Designing a minibinder for the ferredoxin-type protein NapF

The target is NapF from Echinimonadaceae, possibly a single domain of it: MTRQTDLSRRALFRAKSKASLPVRPPHTLPESQFIDACTRCEKCITACPTDIIVKGSGGFPEIDFAQGEGLCELCEKCADACPDNAFEEVRESPWPWHIALDEQTCLAHKGITCRTCAEQCDQGAIRIRPQLGGVFIPNFSLDACNGCGACLAPCPVDAISIKR

The starting binder is: QRIPYRLIRQFREQILVMEDLLKKRGRMSPALFYDLFRRTFYKLEKTLKKVERAMKKHMSDKKLARKILKILKKQFKKQKKIFKKIEREHQ

Modelled complex:
Amino acid sequence: MTRQTDLSRRALFRAKSKASLPVRPPHTLPESQFIDACTRCEKCITACPTDIIVKGSGGFPEIDFAQGEGLCELCEKCADACPDNAFEEVRESPWPWHIALDEQTCLAHKGITCRTCAEQCDQGAIRIRPQLGGVFIPNFSLDACNGCGACLAPCPVDAISIKR
Amino acid sequence: QRIPYRLIRQFREQILVMEDLLKKRGRMSPALFYDLFRRTFYKLEKTLKKVERAMKKHMSDKKLARKILKILKKQFKKQKKIFKKIEREHQ
């Protein structure tokens, strides 16, 4: 078992708790309250129709958009299945995060014809736009994004990530 | 029954990316081309497996599912032949 007592381990843990925390199923309570409430029963995992909820670190559920069908349908079946009150009672905003594109990694910014992320977005939040030099690049309108994650796994070079 | 149209679109777009990488191969170093083509090919393979699973889970019309998969697998085999040639040339 790895010790967690030195300062560098503490600093890494704090950075992970803010920027790299696992993505929890939609509408879960804030992280510390979620951990306190969740019994790790896995009912939310079996309830997910697209199979994107996996057993994560410590046995707690996480979203892995690389798994299953690679998107959240925003159906709330995971929340409905939870016996532990680990989900918000009022379910208005599913996630506290947004999508970011790494332009240096993106094939389209390198001049390769690629529409992959835009073709996966049913919300019109990603549109292919002309840029100087005759290339067509994805343009992200976060106001239209519903957070379904459908654009993440299809990217050939994984240029799209979640930011908090 | 639910046809996994999203995953089928994903598969088709990944093939188009591979085709454009081939077309523009001369605009990049051999090492960069191989890395990008290999990564895209493995994504295509993973997408085909996702289509198979989604069809098994959500389609009651098994005859239609087999027809669709046959078409996608034929397209995949074409890309696999190309990838294997590129792989031999890279080694």

Every structure and binding outcome here is a computer prediction, not a laboratory measurement.

The first variant makes R6F, L21Q and K24Y in the binder's first helix. R6 touches the target's L71, Q120 and D122, L21 rests on its I112, and K24 grips its G111–T113 loop. Would these changes give a firmer predicted hold? No, a far weaker one, so the starting design remains the current lead. F6 keeps only L71, while Q21 and Y24 merely graze the target. Lost hydrogen bonds and the lost D122 salt bridge probably contribute.

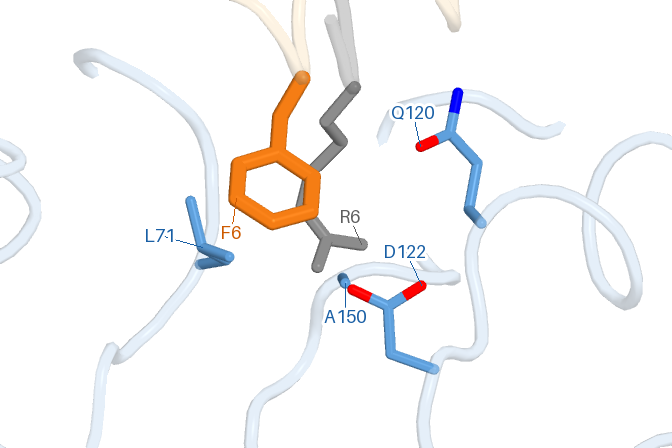
R6F near the target's L71, Q120 and D122, with the old side chain gray, the new one orange and target residues blue. Only one of the repeated predictions is pictured each time, with dashes for its possible hydrogen bonds; some don't hold up in repeat predictions, and the text doesn't count them.

Next, R6Q alters the same arginine, D20M replaces a hydrogen-bond partner of the target's T113, and K43E, in the second helix, replaces a lysine paired with the target's D158. Is this an improvement? No, it is a large predicted step backward, with no reliable binding pose. Methionine cannot reproduce aspartate's hydrogen bonds, and E43 would face a like charge, so either could be responsible, as could losing R6.

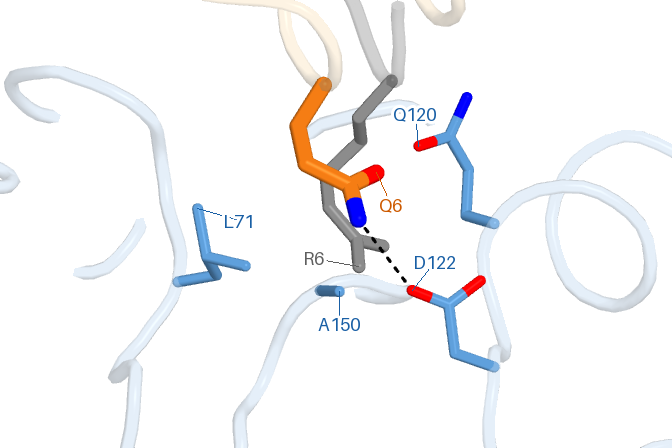
R6Q with the target's L71, Q120 and D122.

Now consider E13N, R27L and R39Q. The binder's E13 lies against the target's like-charged E119, R27 has no steady contact, and R39 bonds to the backbone of the target's V157. Is the binder improved? It appears so: predicted binding strengthens, and this becomes the current lead. N13 hydrogen-bonds to E119 and packs against T116, L27 stays uninvolved, and Q39 touches V157 without the bond. Relieving charge repulsion is a plausible reason, though no change is tested alone.

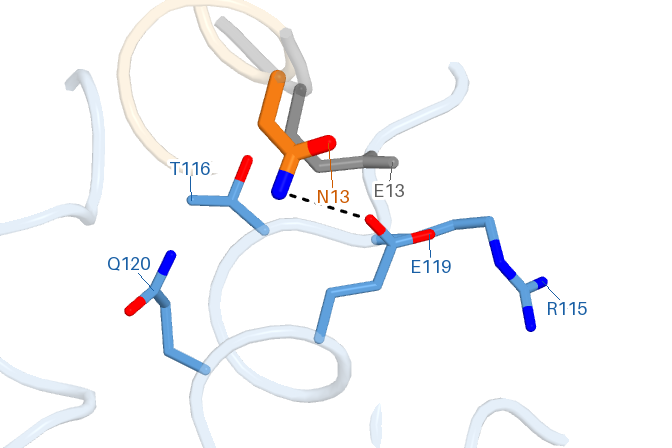
E13N beside the target's T116 and E119.

R9L, L36D and K50E follow. The binder's R9 and K50 bond to the target's backbone at E119 and A66 respectively, and L36 rests on its L107. Would the modelled grip tighten? No, it stays about the same, and the changes are dropped. D36 keeps L107, reaches V157 and forms a salt bridge with the target's K110. E50 shifts to Q67 and G68, while L9 loses its bond, so gains and losses may cancel.

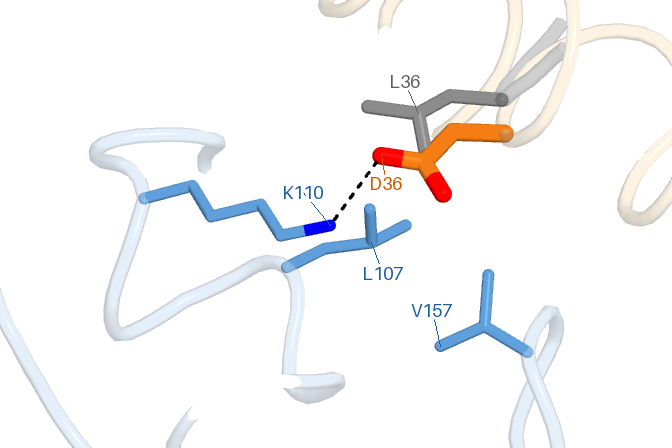
L36D among the target's L107, K110 and V157.

Take L21I, L36F and K43E. The two leucines touch the target's I112 and L107, while K43 meets its A153, P156 and D158. Does this beat the current lead? No, predicted binding falls sharply. I21 and F36 preserve their packing, but E43 keeps only P156, losing the backbone bond to A153 and the salt bridge. The charge reversal is the likeliest culprit, since both variants carrying it fare badly.

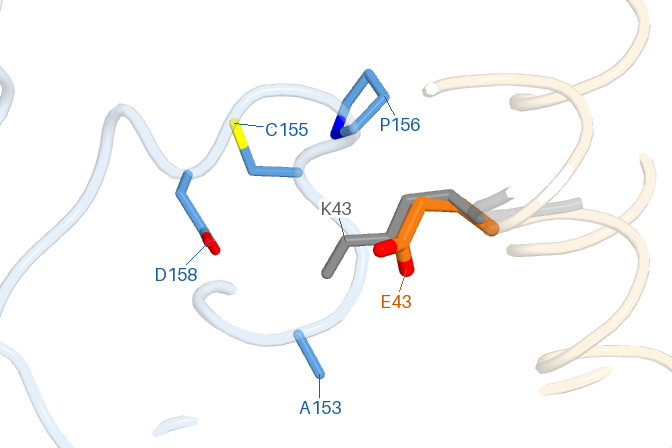
K43E near the target's A153, P156 and D158.

The next variant combines I3T, Q14H and L36D. The binder's I3 has no steady contact, Q14 bonds to the backbone of the target's P154, and L36 still rests on its L107. Do these changes help? It appears so: predicted binding improves, and all three join the current lead. T3 hydrogen-bonds to the target's E69, H14 keeps the P154 bond, and D36 again pairs with K110. The binder's K57 also gains a salt bridge to E69, though R2 loses one. The added polar partners may explain the gain, but L36D came earlier without a net benefit and cannot take sole credit.

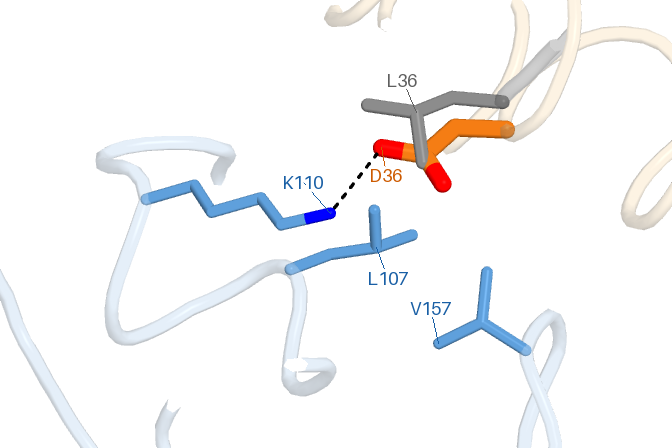
L36D with the target's L107, K110 and V157.

L7F, M18L and E19Q alter first-helix residues with no steady target contact. Would the binder be expected to hold more firmly? No, about as firmly as before, so the current lead stands. F7 reaches the target's E69, while L18 and Q19 remain uninvolved. Contacts come and go elsewhere, apparently with no net gain.

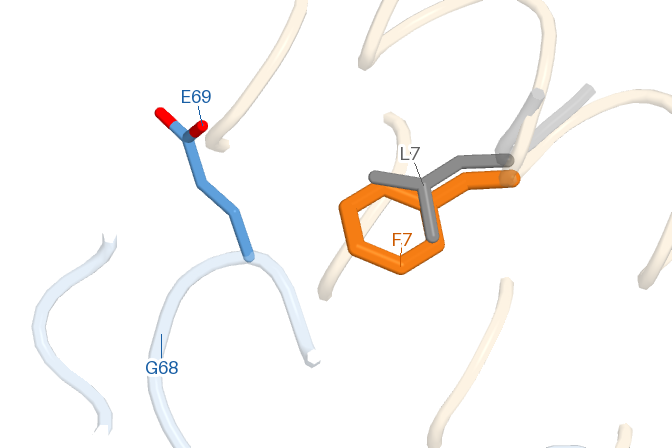
L7F beside the target's G68 and E69.

Suppose L7F and E19Q come instead with P4V, at another binder position lacking steady contact. Is this variant an improvement? No, it is predicted to be far worse. F7 still meets E69, but the pose shifts, and the binder's D36 loses the target's L107 and K110. V4 makes no steady contact, so the explanation is probably indirect. Proline may shape the start of the helix, although M18L is also absent this time.

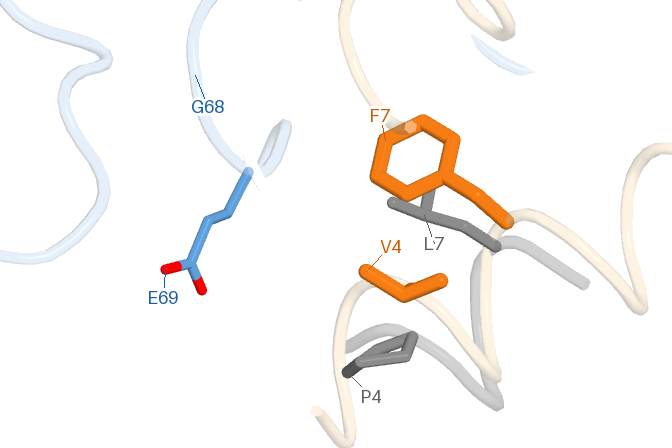
L7F and P4V, with the target's G68 and E69.

Now try V17I, K24Y and H58Y. The binder's V17 nestles against the target's C114 and P156, K24 holds its G111–T113 loop, and H58 bonds to its E69. Is the binder improved? It appears not; predicted binding worsens greatly, and no dependable pose emerges. Larger side chains may fit these sites poorly, and tyrosine lacks the flexible, charged tip of K24.

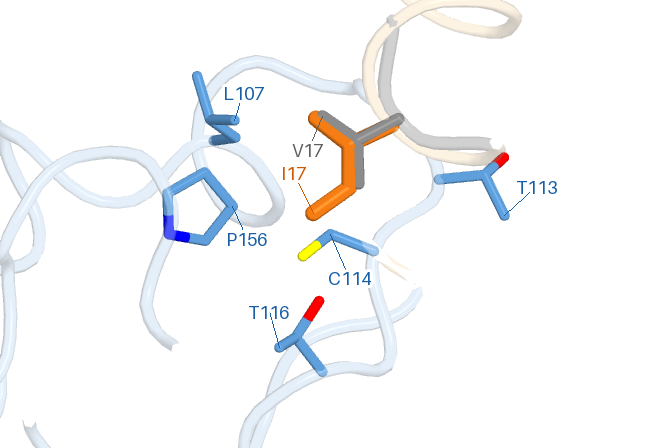
V17I near the target's C114 and P156, with the variant laid onto the earlier design's pose.

Next come R6S, T40N and K57M. In the current lead, R6 bonds to the target's E69 and Q120, T40 touches its P156, and K57 pairs with its D51 and E69. Would the predicted hold be firmer? No, far weaker, with the binder's placement uncertain. Serine lacks arginine's reach and methionine cannot form salt bridges, which probably matters on this acidic surface.

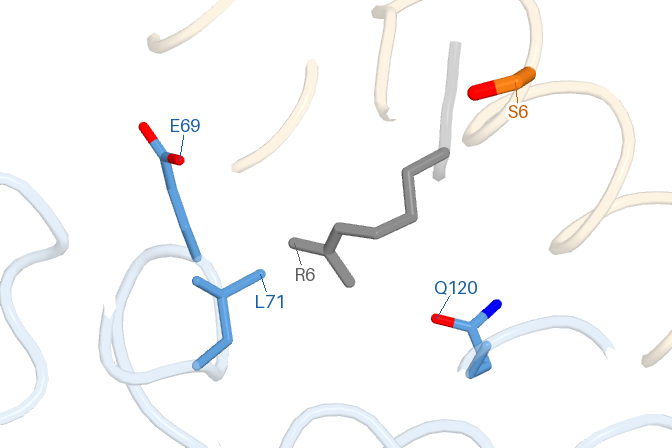
R6S with the target's E69, L71 and Q120.

Y42L and M55L in the second helix, and K67R in the third, replace binder residues with no steady target contact. Is this better than the current lead? No, it is predicted to be on par and is not kept. The new side chains also stay clear of the target, which likely explains the tolerance.

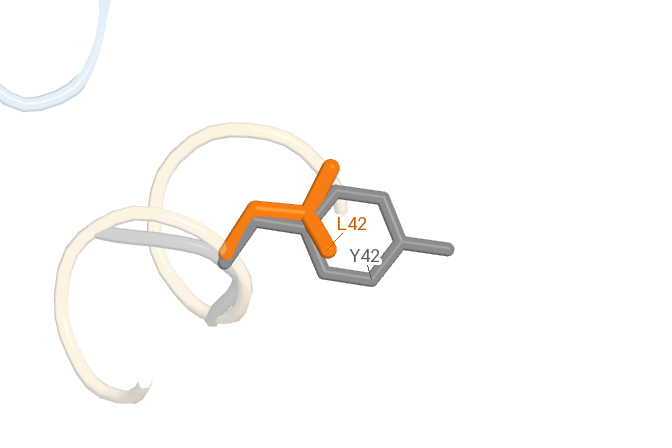
Y42L, with no target residue close enough to be drawn.

Consider N13Q, K24T and K57R. The binder's N13 meets the target's T116 and E119, K24 its G111–T113 loop, and K57 its P49, D51 and E69. Does the binder gain? It appears not; predicted binding drops steeply, leaving no trustworthy pose. N13Q and K57R preserve chemistry while adding length, whereas K24T removes both charge and reach, making it the stronger suspect.

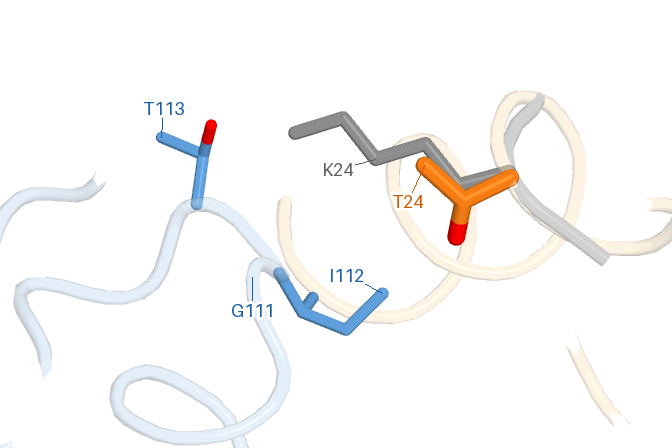
K24T beside the target's G111, I112 and T113, with the variant laid onto the earlier design's pose.

Another variant makes R9H, K24N and Q39L. The binder's R9 bonds to the backbone of the target's E119, K24 to its G111 and T113, and Q39 touches its V157. Would it be expected to bind more tightly? No, much less tightly, and its pose is unresolved. Losing R9 was tolerated in an earlier combination, so suspicion falls more on N24, which may be too short to replace lysine.

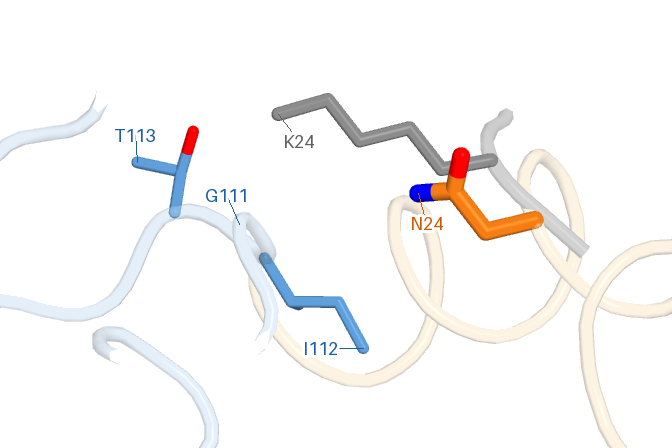
K24N near the target's G111, I112 and T113.

Now take Q10W, H14L and K24L. The binder's Q10 packs against the target's P154, H14 bonds to that residue's backbone, and K24 holds the loop around its I112. Is this an improvement? No, it is a predicted step backward, though a smaller one than the other K24 variants. W10 covers A153 and P154, L14 touches P156, and L24 keeps I112. The extra nonpolar packing apparently fails to repay the hydrogen bonds lost at binder positions 14 and 24.

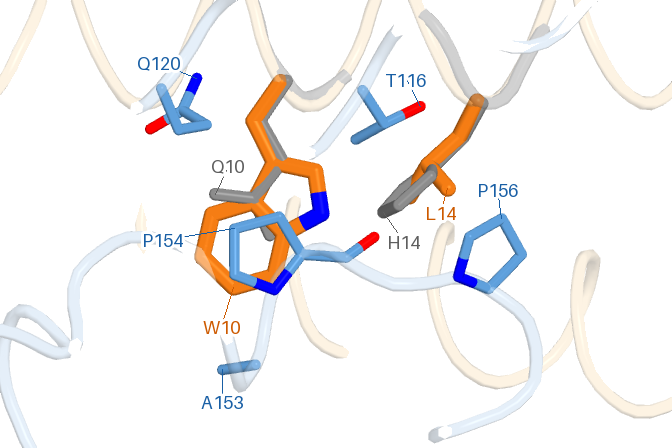
Q10W and H14L near the target's A153, P154 and P156.

N13F, V17A and D36N alter the binder's partners for the target's E119, its C114 and P156, and its K110, respectively. Is the binder improved? It appears not; predicted binding is far worse, with no settled pose. Phenylalanine cannot hydrogen-bond to E119, alanine may leave a gap, and asparagine cannot form a salt bridge, but their effects cannot be separated.

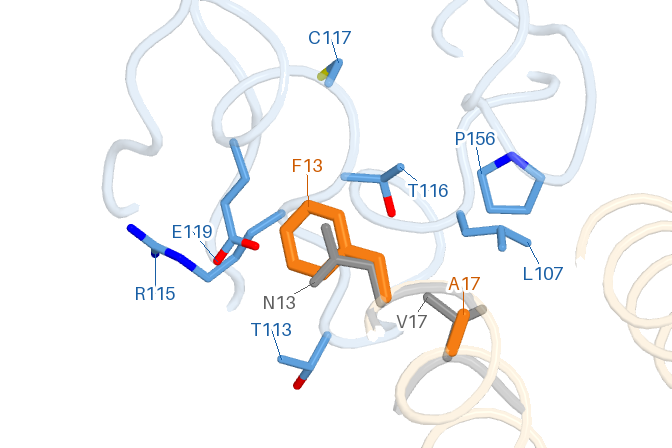
V17A and N13F near the target's T116, E119 and P156, with the variant laid onto the earlier design's pose.

The best design overall carries E13N, R27L and R39Q together with I3T, Q14H and L36D. It is predicted to bind better than the start, through a confidently modelled interface: QRTPYRLIRQFRNHILVMEDLLKKRGLMSPALFYDDFRQTFYKLEKTLKKVERAMKKHMSDKKLARKILKILKKQFKKQKKIFKKIEREHQ

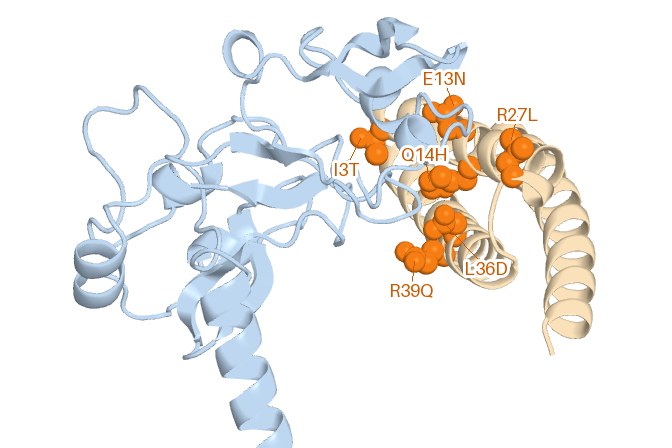
The final complex, with the target pale blue, the binder pale orange and side chains that differ from the start as orange spheres.

What, then, does this target want? Because the changes came in groups, each preference is an inference. On the binder's first helix, the predictions favor a long, positive R6 reaching the target's E69 and Q120, a small neutral polar residue at 13 facing its E119, and a hydrogen-bond donor at 14 for its P154 backbone. They favor valine at 17 against the target's C114 and P156, with D20, L21 and K24 holding its G111–T113 loop.

On the second helix, they favor complementary charges: D36 for the target's K110, K43 for its D158, and K57 for its D51 and E69. The binder's T3 and H58 add hydrogen bonds to E69.

The predictions argue against placing acids opposite the target's E119 or D158, and against trading hydrogen bonds for nonpolar bulk. Every variant that replaces the binder's R6, V17, K24 or K43 is predicted to bind worse, and even P4, which makes no steady contact, may be best left alone.